Our target is an HTH araC/xylS-type domain-containing protein from Alphaproteobacteria, possibly just one domain of it.

Target sequence: MVAYNFQAQFAPDVESGRKRQTIRRDGKRRHARPGEAVQLYTGMRTKGCRQLGTGICTTSTYCAIREDGITLGNHPKVNIAEFARADGFRDFDHMKQWFRETHGLPFTGRLIAWEPQSS

Starting minibinder: QSLYEMERELRRYIKEDLPPFMQRILNRYVNRAVRRGDYESMRDAYEFFFGDPDPDADFYFDKDLDSDSDDDQ

In silico complex, binder last:
């Protein structure tokens, strides 16, 4: 079981099911694999910690965010605008600025997507 | 920093600063780490809660898909 924490700005979209994916840095710990349960939280380090929902992982693949675009695993083309909106941003420029400011570009990591379970 | 010291700080933090549902989840995680002498799992939890905040930091409960878990004791 893998728990993912979300900043307050993304929490409403995650809770509603509009945001069904996250992009995370690779680390020494593994991310969810397809078929594995995920748990979604906000405020995990605080008394305000709240569960936003649960899901079953459907996608776990390489993701790079660059100034000029996005790479997803071995997918030949990515609709960048739709991808940015699916991840909770207005458009790619908004997503790109957020990743630049938060992590720096280019960013490399993993796309984790899930199918929400009924609450 | 020893397993014992990390356990004490984590259990206090869990009790005082987290809601009851998360207390249950994390105490089971800590109990498993203590039972196994699993320094790395304890350190991972400790660094998540007491290390420098990372807004995208994840916490991984290290549950195998083989459902071979010792945390239900």
């Amino acid at each position: 079981m893998v728990a993912y924490n979300f900043q307050a700005q993304f929490a409403p979209d995650v809770e509603s099911g509009r945001k069904r994916q996250t992009i995370r840095r690779d680390g020494k710990r593994r991310h969810a694999r397809p078929g594995e349960a995920v748990q979604l939280y906000t405020g995990m380090r605080t008394k305000g910690c709240r569960q936003l929902g649960t899901g079953i992982c459907t996608t776990s693949t390489y993701c790079a965010i660059r100034e000029d675009g996005i790479t997803l695993g071995n997918h030949p083309k990515v609709n960048i605008a739709e991808f940015a909106r699916a991840d909770g941003f207005r458009d790619f420029d908004h997503m790109k600025q957020w990743f630049r400011e938060t992590h720096g570009l280019p960013f490399t990591g993993r796309l984790i997507a899930w199918e929400p379970q009924s609450s | 920093q020893s397993l014992y010291e990390m356990e004490r700080e984590l259990r206090r933090y869990i009790k005082e600063d987290l809601p009851p549902f998360m207390q249950r989840i994390l105490n089971r995680y800590v109990n498993r780490a203590v039972r196994r002498g699993d320094y790395e799992s304890m350190r991972d939890a400790y660094e998540f809660f007491f290390g420098d905040p990372d807004p995208d930091a994840d916490f991984y409960f290290d549950k195998d898909l083989d459902s071979d878990s010792d945390d239900d004791q």

Every structure we look at is predicted, and every verdict on binding is computed from those structures rather than measured.

## F48D and D58L

All told, the F48D, D58L variant is predicted to bind more weakly than the start. In the binder's third helix, F48 rests against the target's M44 and R45, while loop residue D58 forms a salt bridge with the target's R24. We have traded a ring for a charge and a charge for a greasy side chain, and the model can no longer place the binder reliably. Either could be responsible, and we keep neither.

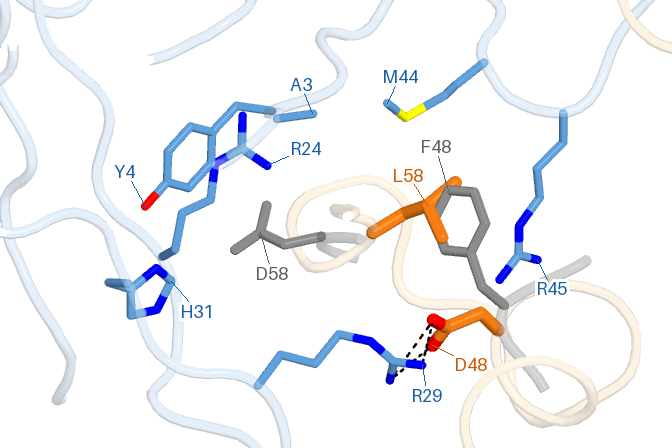
F48D and D58L near the target's R24, M44 and R45, with old side chains gray, new ones orange and target residues blue. The close-ups each come from a single predicted structure, whose polar contacts are dashed; the description keeps to bonds found in a majority of the models.

## M22I and D58T

Two changes are made to the binder: M22I and D58T. The predicted outcome is a decline. M22, in the second helix, lies against the target's Y41 and C49, where branched isoleucine may fit differently. Threonine at 58 is polar but cannot form a salt bridge. With no dependable pose to separate these effects, we stay with the start.

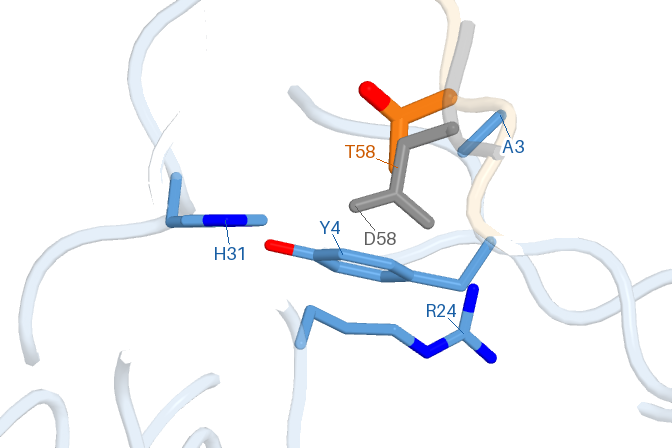
D58T beside the target's Y4, R24 and H31.

## P19D, F49Y and K63R

From what the model says, P19D, F49Y and K63R together likely diminish binding. The binder's loop residue P19 sits against the target's K47 and C49, its F49 leans on the target's R45, and its K63 only grazes the surface. Losing the rigid proline might unsettle the loop, but the new pose is too uncertain to tell. All three are dropped.

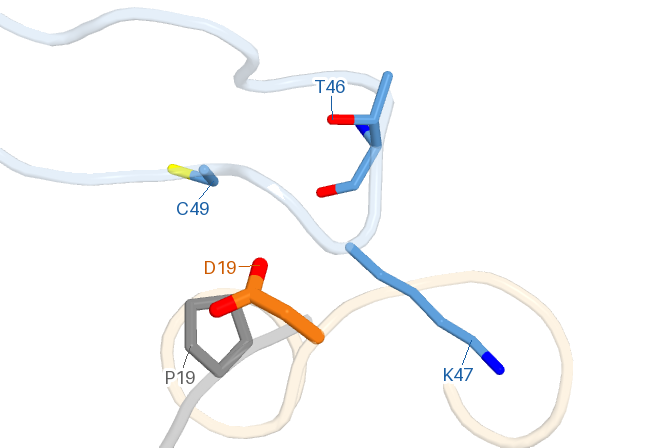
P19D beside the target's T46, K47 and C49.

## F21I and D56N

The binder bearing F21I and D56N is expected to stick less well than the running best. F21, in its second helix, covers the target's Y41, C49 and R50. Its loop residue D56 hydrogen-bonds to the target's R24 and H103. Losing either the ring or the charge could plausibly explain why no clear pose emerges, and we keep neither replacement.

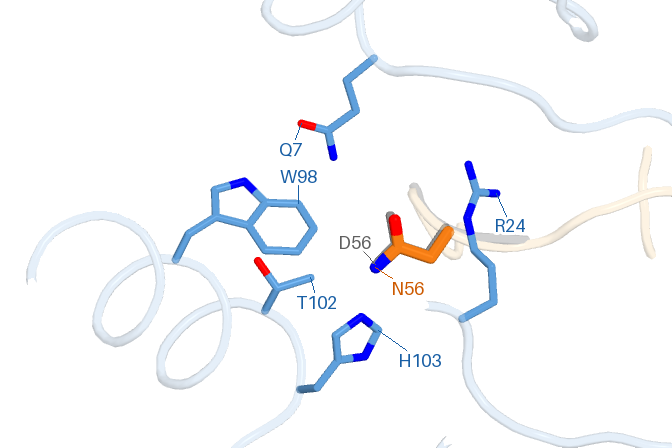
D56N near the target's R24, W98 and H103.

## D44R and F48L

Predicted binding with D44R and F48L worsens. In the binder's third helix, D44 pairs with the target's R29, so arginine would put like charges together. Leucine keeps position 48 hydrophobic but offers the target's M44 and R45 no flat face. Both are reasonable suspects, though the docking is unresolved, and we discard the pair.

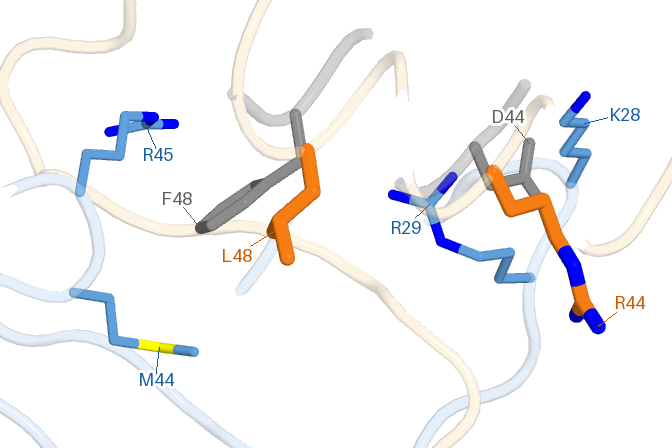
D44R and F48L near the target's K28, R29, M44 and R45.

## F21W, P55H and D58I

All told, the F21W, P55H, D58I variant binds more weakly in the prediction. It enlarges the ring facing the target's Y41, replaces a loop proline touching the target's Q7, and again removes the acid paired with the target's R24. No trustworthy pose results, so we move on from the start. Every replacement of the binder's D58 so far has come with a decline, but never alone.

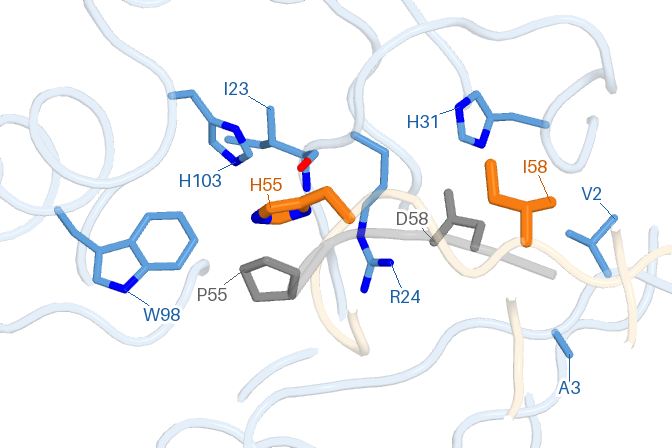
P55H and D58I near the target's R24, H31, W98 and H103.

## L65F

One change is made to the binder: L65F. The computed outcome is essentially no change. Neither side chain at this loop position holds a steady contact with the target, which probably explains the indifference. The binder's Y60 picks up contact with the target's M1, to no evident benefit, so we keep leucine.

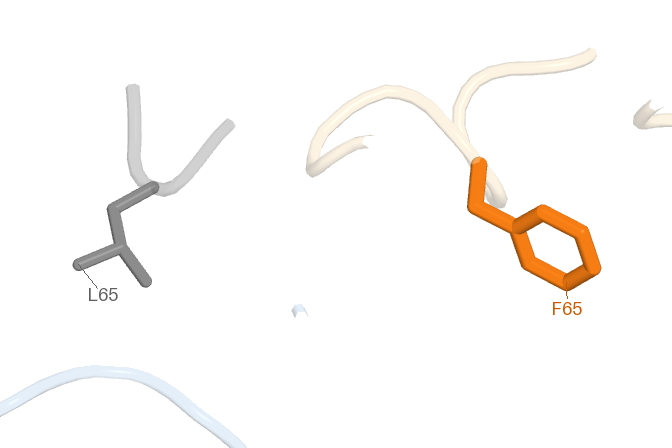
L65F, with no target residue close enough to be drawn.

## F21W

From what the model says, F21W by itself likely diminishes binding. Phenylalanine fits against the target's Y41, C49 and R50, whereas tryptophan leaves the binder without a convincing pose. Because this replacement stands alone, we can infer that being aromatic is not enough here, and that size or shape probably matters. F21 stays.

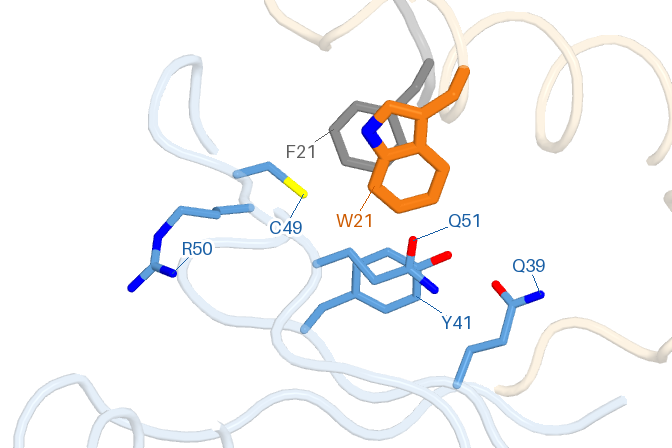
F21W beside the target's Y41, C49 and R50.

## D56E and F59M

The binder bearing D56E and F59M is predicted to stick better than the running best. The binder's longer E56 keeps the backbone hydrogen bond to the target's R24, and lies against R24 and W98 instead of H103. M59 pairs backbone to backbone with the target's A3, which F59 only brushed.

Nearby, the binder's D58 loses its salt bridge and hydrogen-bonds to the target's H31, while its D54 gains a backbone hydrogen bond to the target's R45. Better strand pairing may contribute, but we cannot divide the credit. Both replacements go forward.

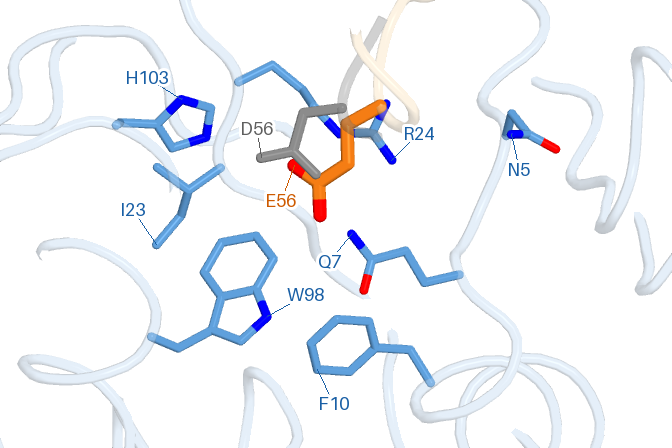
D56E near the target's R24, W98 and H103.

## D17N

Modelled binding with D17N improves. At the end of the binder's first helix, both residues make the same backbone hydrogen bond with the target's K47. The only new encounter brings the binder's R43 near the target's K28, two like charges, so the contacts do not explain the gain. N17 joins the running best.

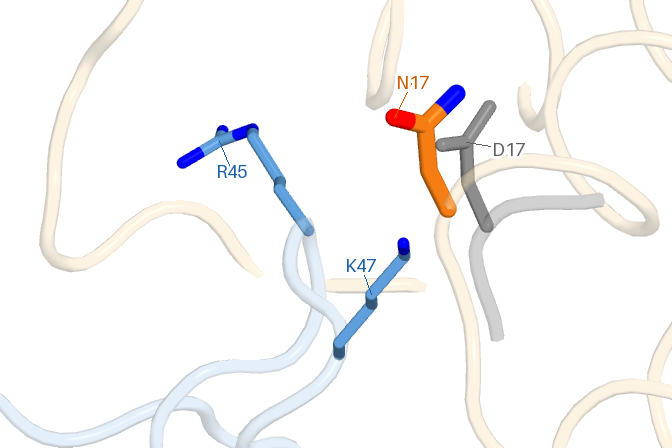
D17N beside the target's R45 and K47.

## P19L, E56D and M59V

All told, the P19L, E56D, M59V variant is predicted to bind far more weakly. It removes the proline against the target's K47 and C49, shortens an acid that by now forms a salt bridge with the target's R24, and puts a branched residue opposite the target's A3. The binder finds no definite placement and the cause stays open, so we keep none of them.

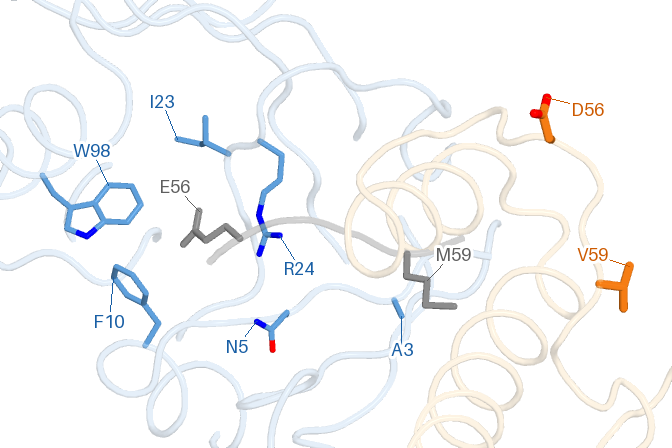
E56D and M59V near the target's A3, N5, R24 and W98.

## Y13D

One change is made to the binder: Y13D. The predicted outcome is a steep decline. From the binder's first helix, Y13 hydrogen-bonds to the backbone of the target's R45. An acid near arginine sounds attractive, but aspartate is much shorter and lacks the hydroxyl, so it probably cannot make that bond. The pose becomes uncertain, and tyrosine stays.

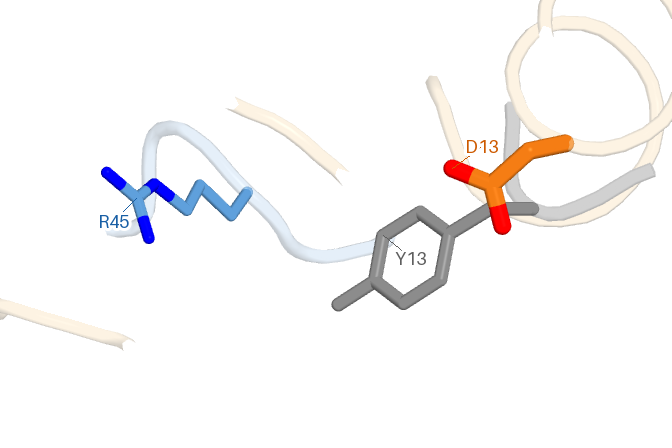
Y13D with the target's R45.

## M22F and A57D

From what the model says, M22F with A57D likely enhances binding. The binder's F22 keeps contact with the target's Y41 and C49 and also reaches M44. In the binder's loop, A57 was scarcely engaged, but D57 makes backbone hydrogen bonds with the target's N5 and R24 and a salt bridge with R45. The binder's D54 loses its bond to that arginine. Broader hydrophobic contact and the new charge pair could each help, and we carry both forward.

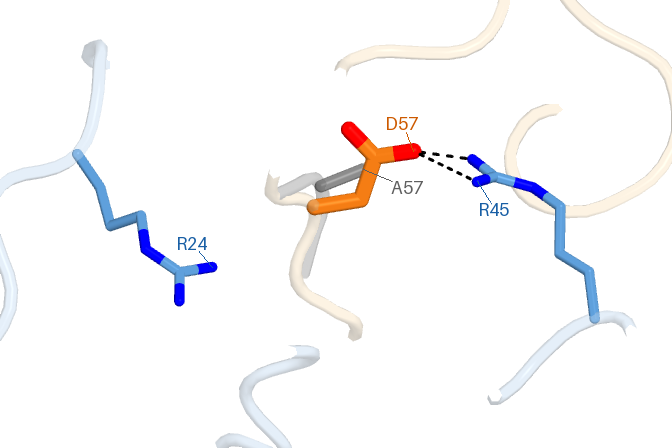
A57D with the target's R24 and R45.

## N17H and F48Q

The binder bearing N17H and F48Q is expected to stick far worse than the running best. Its position 17 meets the target's K47 through backbone, which histidine could in principle preserve. Glutamine removes the ring against the target's M44 and R45. The model offers no firm pose, and we drop both. Each variant lacking F48 has lost ground, although each carried another replacement too.

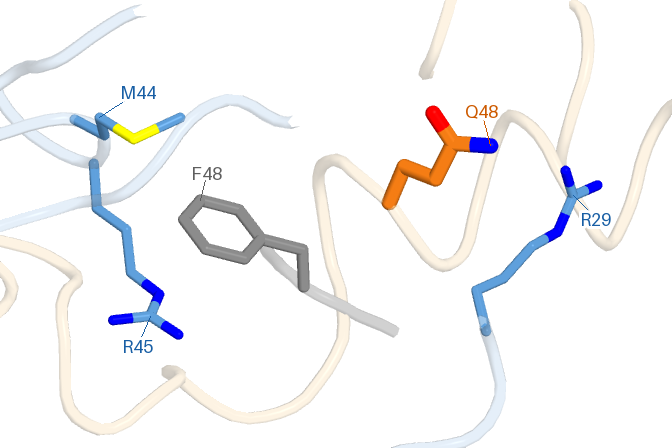
F48Q near the target's R29, M44 and R45.

## D57R, M59Y and Y60M

Predicted binding with D57R, M59Y and Y60M improves. The pose shifts, and the binder's strand appears to slide by one residue. M60 takes over the backbone pairing with the target's A3 and touches M44. Y59 takes Y60's place against the target's V2, also contacts Y4 and H31, and hydrogen-bonds to the backbone of R29.

The binder's R57 now lies along the target's R25, while its D58 inherits the bonds to the target's N5, R24 and R45. The binder's E56 switches its salt bridge from the target's R24 to R25 and pairs with that residue's backbone. So reversing a charge may be tolerated because a neighbouring acid takes over. All three enter the running best as a set.

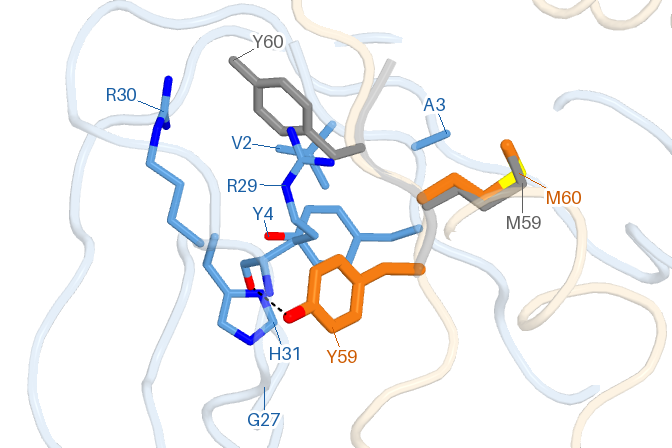
M59Y and Y60M near the target's V2, A3, Y4, R29 and H31.

## D58N and Y59M

All told, the D58N, Y59M variant binds far more weakly in the prediction. The pose moves again. The binder's N58 only skims the target's N5 and R24, with no salt bridge to R45, and its M59 loses the tyrosine's snug contacts and hydrogen bond. Its E56 also loses backbone pairing with the target's R25. The whole segment seems to loosen, and we keep neither replacement.

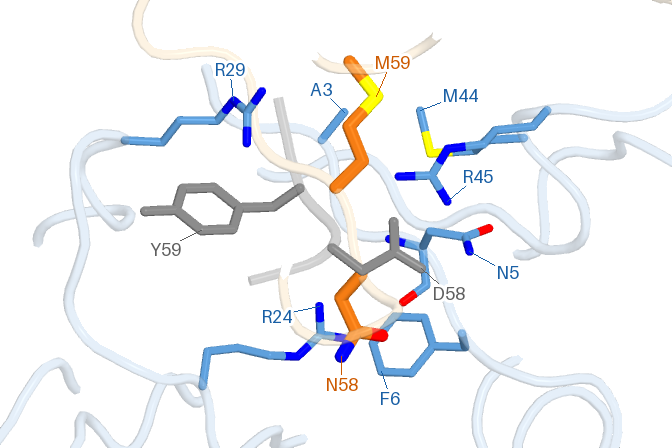
D58N and Y59M near the target's A3, N5, R24 and R45.

## D58N

One change is made to the binder: D58N. The computed outcome is a steep decline. Even with Y59 present, the model cannot settle on a pose. Asparagine is about the size of aspartate and still forms hydrogen bonds, so the missing charge beside the target's R45 is the likely cause. We keep D58.

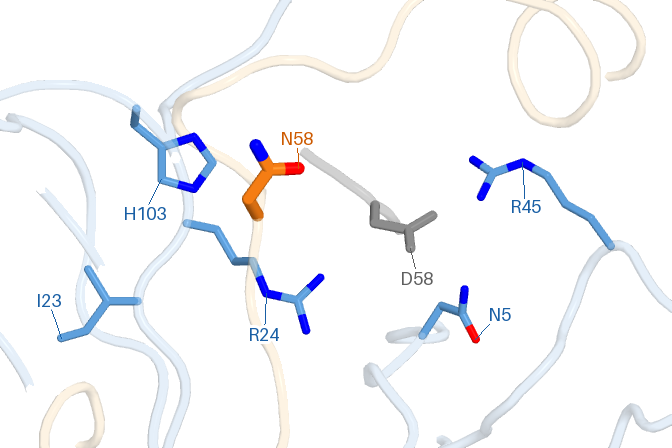
D58N near the target's N5, R24 and R45.

## What this target wants

The best design overall comes from the D57R, M59Y, Y60M variant. Relative to the start it carries D17N, M22F, D56E, A57R, F59Y and Y60M, and it is predicted to bind far better, with a confidently modelled interface.

Final sequence: QSLYEMERELRRYIKENLPPFFQRILNRYVNRAVRRGDYESMRDAYEFFFGDPDPERDYMFDKDLDSDSDDDQ

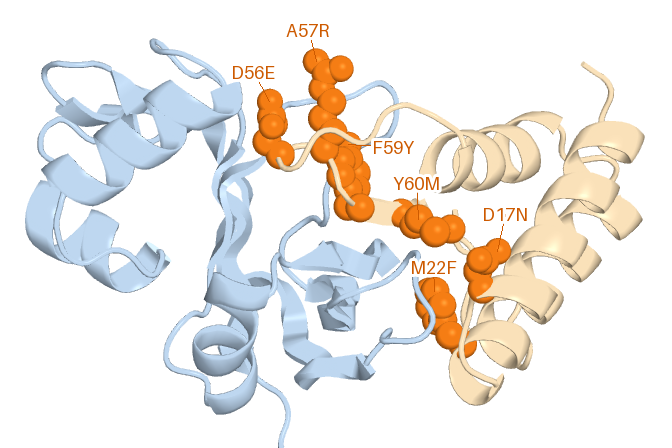
The final complex, with the target pale blue, the binder pale orange and side chains that differ from the start as orange spheres.

The predictions favor a binder that surrounds the target's loop from M44 to C49. The binder's Y13 and N17 hydrogen-bond to that loop's backbone, and its L18, P19, F48 and F49 supply nonpolar surfaces. Phenylalanines at binder positions 21 and 22 cover the target's Y41 and C49.

They also favor acids facing the target's arginines: D44 with R29, E56 with R25, and D58 with R45. Alongside these, the binder's D58, M60 and D62 pair backbones with the target's N5, A3 and M1, with the binder's Y59 lying against the target's V2, Y4 and H31.

The clearest things to avoid, each predicted to weaken binding by itself, are aspartate at binder position 13, tryptophan at 21 and asparagine at 58. Replacing the binder's P19, D44 or F48 also looks risky, though that evidence comes only from combined replacements.